Engineer: The target is the PI3K/PI4K catalytic domain-containing protein from Piliocolobus tephrosceles.

Target sequence: MYKSGDDLRQDHLVIQILYIIDNIWKRYGLDLKLTLYRVLALSTNDGLIEFVDHAESISSIKKNYKGEIKGYFINNSTAYSKETALGFDIKILENFISSCAGYSVITYILGIGDRHLDNLMVTRDGCFFHIDFGYILGEDPNNV

Starting nanobody: EVQLVESGGGLVQAGGSLRLSCVASGITDDLIHMAWYRQPPGNERDWVATILLDLTLYADSVKGRFTVSRDNAKNTLYLQMNSLEPEDTATYYCWDTLRNIWGQGTLVTVSS

Structure prediction before any mutation:
Amino acid sequence: MYKSGDDLRQDHLVIQILYIIDNIWKRYGLDLKLTLYRVLALSTNDGLIEFVDHAESISSIKKNYKGEIKGYFINNSTAYSKETALGFDIKILENFISSCAGYSVITYILGIGDRHLDNLMVTRDGCFFHIDFGYILGEDPNNV
Amino acid sequence: EVQLVESGGGLVQAGGSLRLSCVASGITDDLIHMAWYRQPPGNERDWVATILLDLTLYADSVKGRFTVSRDNAKNTLYLQMNSLEPEDTATYYCWDTLRNIWGQGTLVTVSS
């Protein structure tokens, strides 16, 4: 995906840090289901971002599923999984728990705050992740 | 300025119950992704519970005894703690993960 009007160098830096953290976690046998999409800054105001298929923002989930993330998971589940007590595959819940934990550590370590709901994504497989880091490292309105 | 203030801590006997509150002030959006952590005396801060939209998640040590909930009309996060045990003694903190802000904590002491 081509993006114009943004400086993607901060996004690239954050994603590289996430690659390092994920590699460290995997060395210790821990996979927290981070979504490590690729970012390429072509200039100071444009670049390429990998499109993550089958993901919706929290903003979209609030609007389209009445704020019910379970409804999102059920709607995107197989017929077999819909017959469970959860209404979706337990693996989706495991991915969600793991990725929420991973990104909680990442936001704490990197001092990331004041995220817009359009910048929080969930794949149909339950992986939670953040996007659009370009404004966070340079300007955090809650950074006191 | 966004602030989180916990309350409801205190001294309780084992088997008892407490309800903690975390009131958020100065926010413009709903409480979307919130968590409770606790720090036992002389130990590191441990995760207790998380709420994201309609999903709630619990540490194994508290599952079935603790319930996290929120009231967005009052900008308040709750932790209902039942069947308390001495090992639940800790300072309890709420965390707004999206704004990356913590409360000051409320002390819970469970006596045997």

Analyst: All structures and outcomes here are computed rather than measured, so real binding may differ.

Engineer: Numbering each chain sequentially, what do Leu52Phe and Leu55Ala do in the binder's CDR2?

Analyst: Predicted binding is about the same, so the starting design remains the parent. Phe52 keeps leucine's contacts with target Phe96 and Phe128 and adds Ile58 and Cys100. Ala55 gives up most of leucine's packing against target Ile69, Lys70 and Phe96. A gain and a loss may be cancelling.

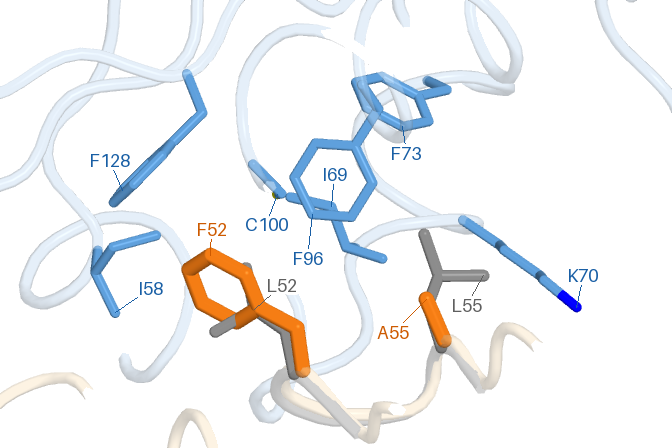
Leu52Phe and Leu55Ala, with old side chains gray, new ones orange, and target residues including Ile69, Phe96 and Phe128 blue. Dashes in these pictures mark polar contacts in a single prediction; the discussion ignores those that don't recur across predictions.

Engineer: What about Leu52Gln alone?

Analyst: This candidate is predicted to bind far more weakly. Leu52 lies against target Phe96 and Phe128, whereas the glutamine version cannot be placed reliably. A polar amide probably fares badly among aromatic rings that offer it no good hydrogen-bond partner.

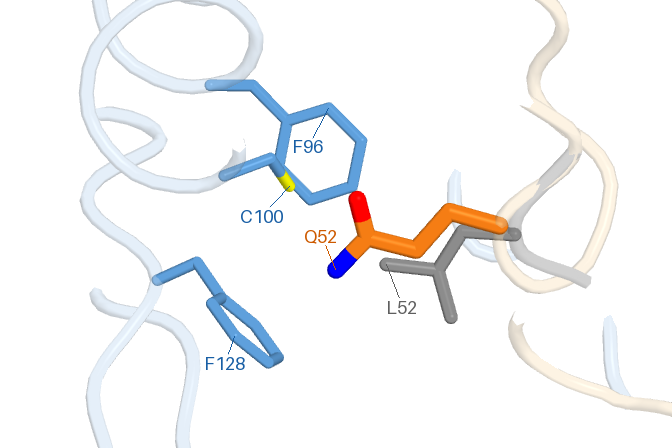
Leu52Gln overlaid on the parent complex, near target Phe96, Cys100 and Phe128.

Engineer: And Asp54Glu, also in CDR2?

Analyst: It is predicted to bind more tightly and becomes the parent. Asp54 hydrogen-bonds to the backbone of target Ile69 but sits near the like charge of Glu68. Glu54 keeps that bond, adds one to the target's Lys70 backbone, and touches Glu68 without the close approach of charges. The extra methylene seems to position the carboxylate better. Binder Leu52 also gains contact with target Cys100.

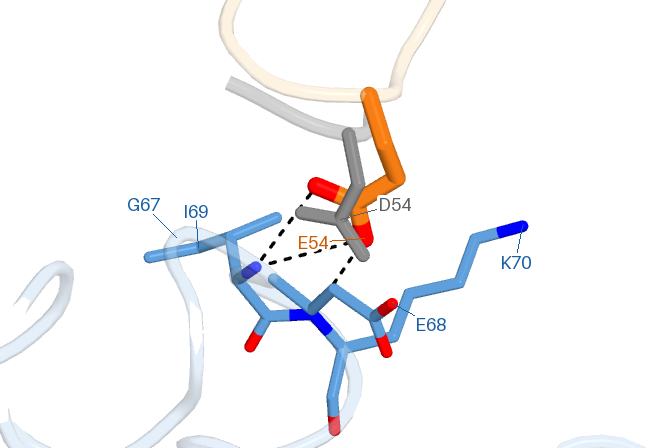
Asp54Glu beside target Glu68, Ile69 and Lys70.

Engineer: How does Leu57Arg fare in the same loop?

Analyst: Much weaker binding is predicted. Leu57 rests on Ile97 in a target helix, and with arginine no dependable arrangement emerges. The likely cost is putting a charge against a hydrocarbon surface.

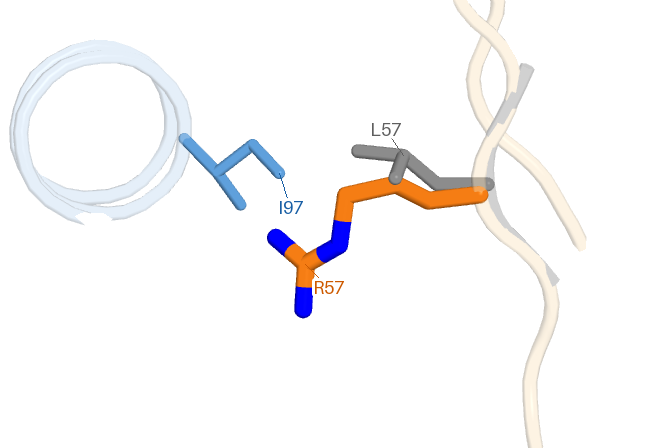
Leu57Arg superimposed on the parent complex at target Ile97.

Engineer: What happens with Ile32Leu in CDR1 and Thr97Ser in CDR3?

Analyst: The candidate is expected to bind far more weakly. In the parent, Ile32 meets target Leu117, while Thr97 only grazes target Ser104 and Thr107. Both mutations remove a branch next to the backbone, which might alter loop shape, but the candidate's placement is uncertain and the contacts don't explain so large a loss.

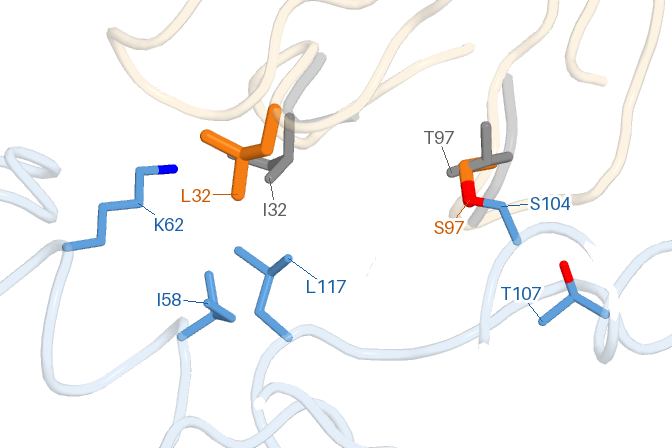
Ile32Leu and Thr97Ser with target Ile58, Ser104, Thr107 and Leu117.

Engineer: And Ile32Asp with Thr97Leu, at those same positions?

Analyst: This pair is also predicted to bind much more weakly, with no trustworthy structure for the complex. Aspartate brings a charge to where isoleucine meets target Leu117, a plausible penalty, though its effect cannot be separated from that of Leu97.

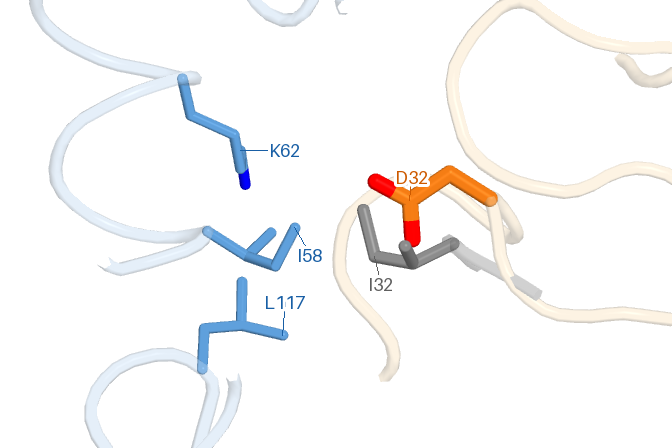
Ile32Asp overlaid on the parent complex, near target Ile58, Lys62 and Leu117.

Engineer: What if Ile32Asp comes with Leu98Val in CDR3?

Analyst: Predicted binding is again far weaker. The parent's Leu98 touches target Leu120 and makes backbone hydrogen bonds with Asp114 and Arg115; the candidate's contacts are unresolved. Suspicion falls on Asp32, shared with the previous candidate, although it appears alone in neither.

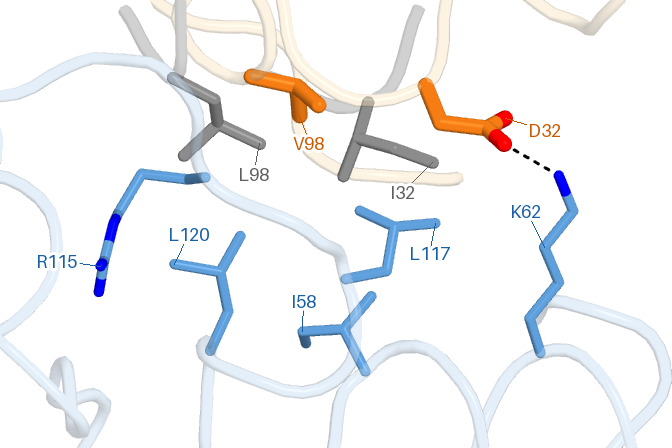
Ile32Asp and Leu98Val with target Arg115, Leu117 and Leu120.

Engineer: How about Arg99Tyr and Asn100Gln, further along CDR3?

Analyst: The nanobody is predicted to bind far more weakly and finds no convincing fit. Arg99 only brushes target Gly113 and Asp114, but Asn100 hydrogen-bonds to the target backbone at Thr107 and Ile112. The longer glutamine may overshoot those partners, or losing a positive charge near Asp114 may matter.

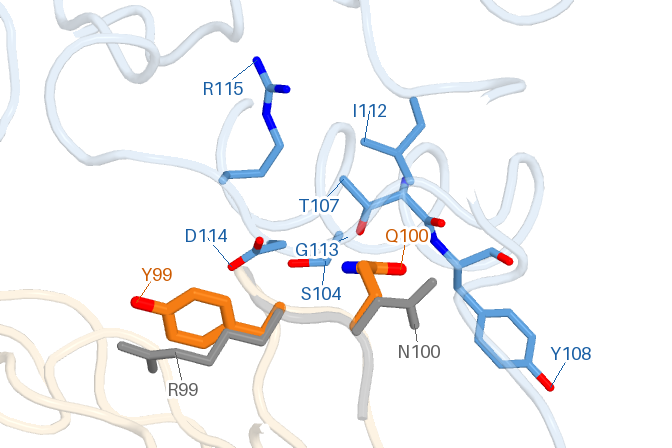
Arg99Tyr and Asn100Gln laid over the parent complex, near target Thr107, Ile112 and Asp114.

Engineer: What comes of His33Phe in CDR1 together with Thr97Leu?

Analyst: Tighter binding is predicted, and both mutations carry forward. His33 contacts target Cys100, whereas Phe33 also reaches Phe96 and Phe128, a hydrophobic cluster that should suit a nonpolar ring. Leu97 settles against target Ser104, which threonine only skims. Either mutation could be responsible.

Elsewhere, binder Glu54, Leu55 and Arg99 gain contact with target Lys70, Leu93 and Asp114, respectively. Binder Trp95 loses target Ser104 and Tyr108, and binder Leu98 loses its backbone bond to Asp114. Since Leu97 is tolerated here, Asp32 looks the likelier cause of their earlier joint loss.

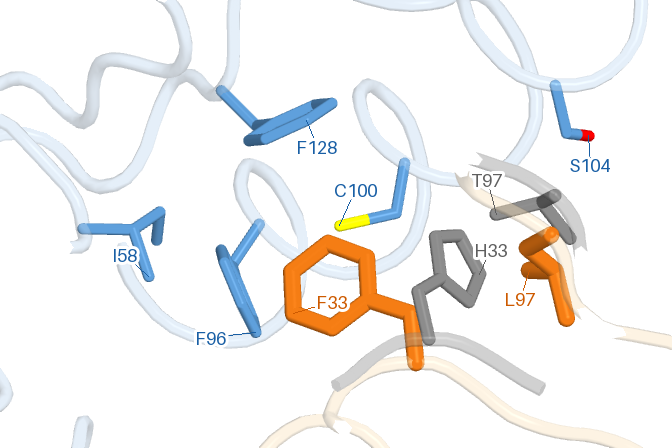
His33Phe and Thr97Leu with target Phe96, Cys100, Ser104 and Phe128.

Engineer: What do Glu54Lys and Asn100Leu do?

Analyst: They make predicted binding far weaker, leaving the binder's position unclear. Lysine cannot accept the hydrogen bonds that Glu54 appears to take from the target backbone at Ile69 and Lys70. Asn100, now against target Tyr108, loses its polar amide too, so the blame may be shared.

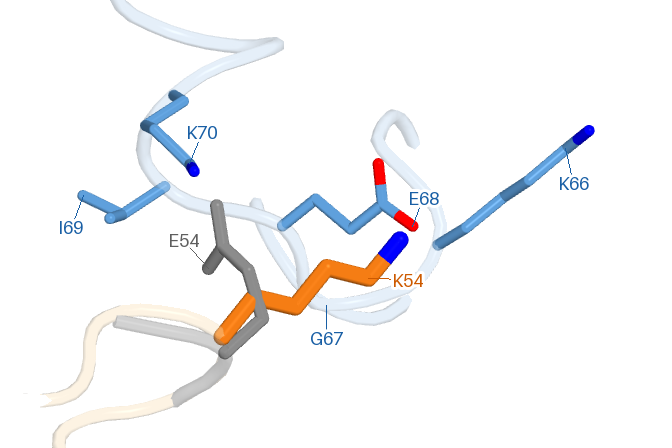
Glu54Lys superimposed on the parent complex, beside target Glu68, Ile69 and Lys70.

Engineer: And Leu57Tyr with Leu98Met?

Analyst: This candidate is predicted to bind more weakly. Tyr57 still meets target Ile97 and Met98 still meets target Leu120, so the replacements find no new partners. Binder Leu55 loses contact with target Leu93, which may signal a poorer fit, but the contacts otherwise explain little.

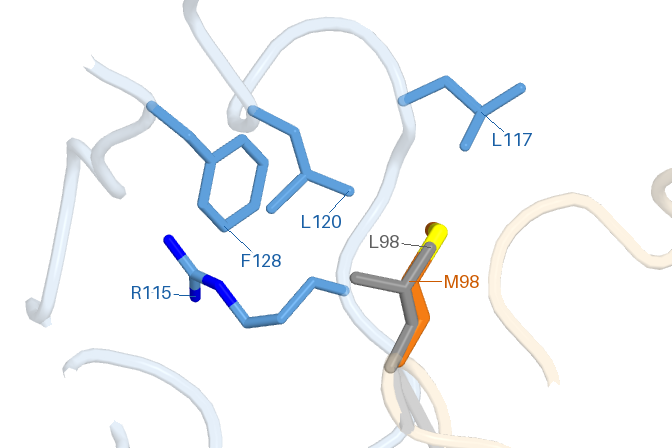
Leu98Met among target Arg115, Leu117, Leu120 and Phe128.

Engineer: What about Asp30Gly in CDR1 and Leu53Val in CDR2?

Analyst: Binding is expected to be much weaker, and no reliable complex emerges. Glycine removes Asp30's salt bridge to target Lys62 and may loosen the loop. Valine may be too short to reach target Ile58 and Ile69 as Leu53 does. Either could account for the loss.

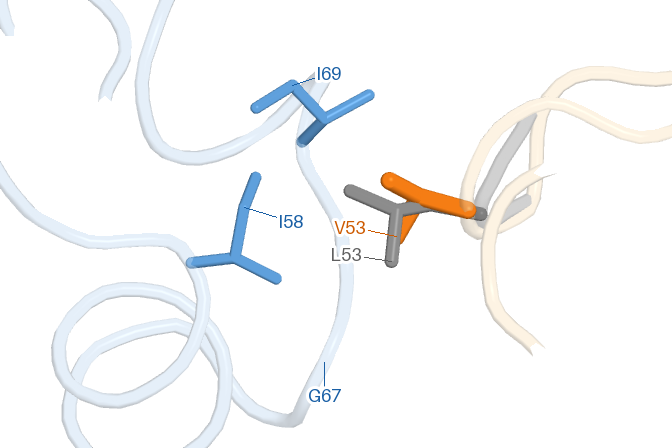
Leu53Val near target Ile58, Gly67 and Ile69.

Engineer: How do Asp30Trp and Leu55Trp fare?

Analyst: With both, the nanobody is predicted to bind far more weakly, and its placement is doubtful. The salt bridge to target Lys62 is again impossible, and a bulky indole may not fit where Leu55 nestles among target Ile69, Leu93 and Phe96.

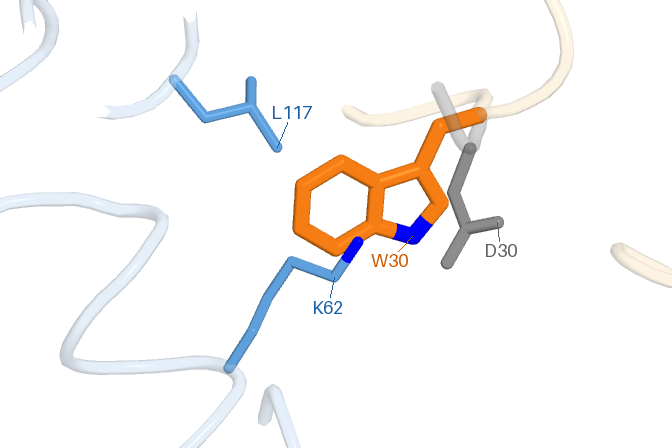
Asp30Trp overlaid on the parent complex, near target Lys62 and Leu117.

Engineer: What is the result of Ile32Val with Leu98Val?

Analyst: The candidate is predicted to bind more tightly and becomes the parent. Ile32 by now only grazes target Ile58 and Leu117, while the smaller Val32 sits against both, perhaps letting the loop settle closer. Val98 keeps leucine's contact with target Leu120. Binder Trp95 regains target Ser104, although binder Arg99 loses its salt bridge to Asp114 and binder Asn100 its packing on Tyr108. Neither valine can take sole credit, but Val98's acceptance here further implicates Asp32 earlier.

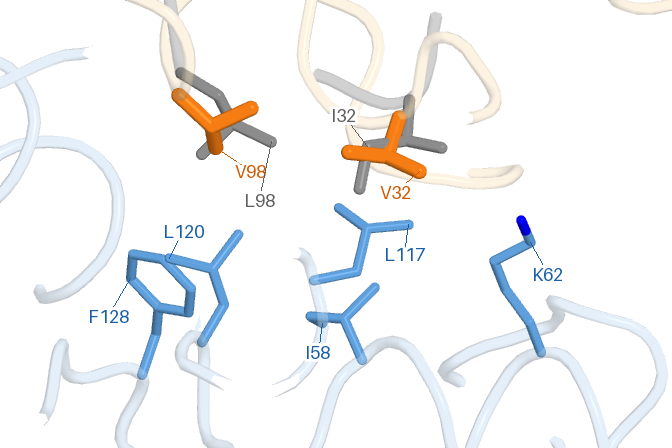
Ile32Val and Leu98Val with target Ile58, Leu117 and Leu120.

Engineer: And Leu55Ser alone?

Analyst: Weaker binding is predicted. Leu55 lies against target Ile69, Lys70, Leu93 and Phe96, while serine merely skims Gly67, Glu68 and Ile69. The binder shifts: its Phe33 leaves target Cys100 and Phe128, and its Asp30 loses packing against Lys62. New contacts from binder Val2 and Thr28 to target Asp114 apparently don't compensate. Leu55 probably helps seat the binder; the earlier alanine may have been cushioned by Phe52.

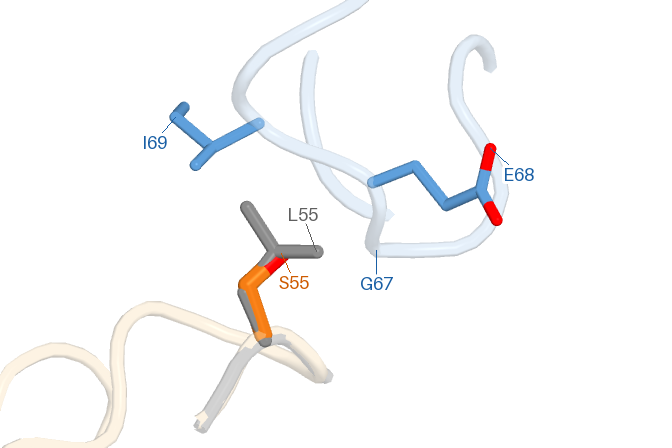
Leu55Ser near target Gly67, Glu68 and Ile69, with the parent laid onto the candidate's position.

Engineer: Which design comes out best overall?

Analyst: The one carrying Ile32Val, His33Phe, Asp54Glu, Thr97Leu and Leu98Val. It is predicted to bind far more tightly than the start, with moderate confidence in its modelled interface.

Its sequence: EVQLVESGGGLVQAGGSLRLSCVASGITDDLVFMAWYRQPPGNERDWVATILLELTLYADSVKGRFTVSRDNAKNTLYLQMNSLEPEDTATYYCWDLVRNIWGQGTLVTVSS

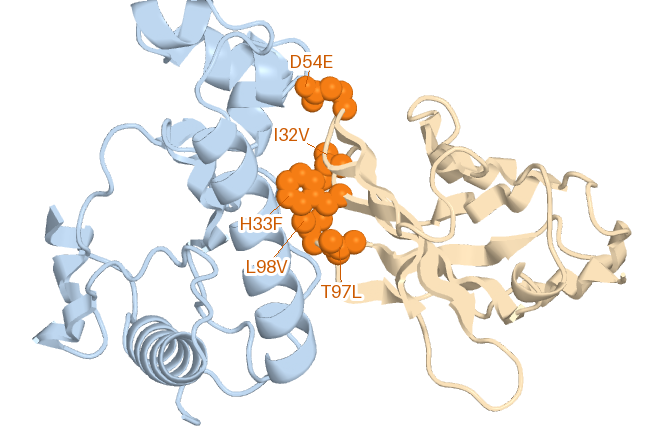
The whole final complex, with the target pale blue, the binder pale orange and the mutated side chains as orange spheres.

Engineer: What does this target want from a binder?

Analyst: The predictions favor a hydrophobic core, with binder Phe33, Leu52, Leu53 and Leu55 covering the target patch formed by Ile58, Ile69, Leu93, Phe96, Cys100 and Phe128. Around it they favor compact aliphatic side chains: binder Val32 on target Ile58 and Leu117, Leu57 on Ile97, Leu97 on Ser104, and Val98 on Leu120. Binder Trp95 adds packing against target Ser104 and Tyr108.

The favored polar residues have specific partners. Binder Asp30 pairs with target Lys62, binder Glu54 reaches the backbone of Ile69 and Lys70, and binder Asn100 bonds to that of Thr107 and Ile112.

Single mutations argue against polar side chains at binder positions 52 and 55 and a positive charge at 57. Less directly, paired mutations warn against aspartate at 32, lysine at 54, tryptophan at 55, and replacing Asp30 or Asn100. Shape seems to matter alongside chemistry, since even the conservative pairing of Ile32Leu and Thr97Ser is predicted to bind far more weakly.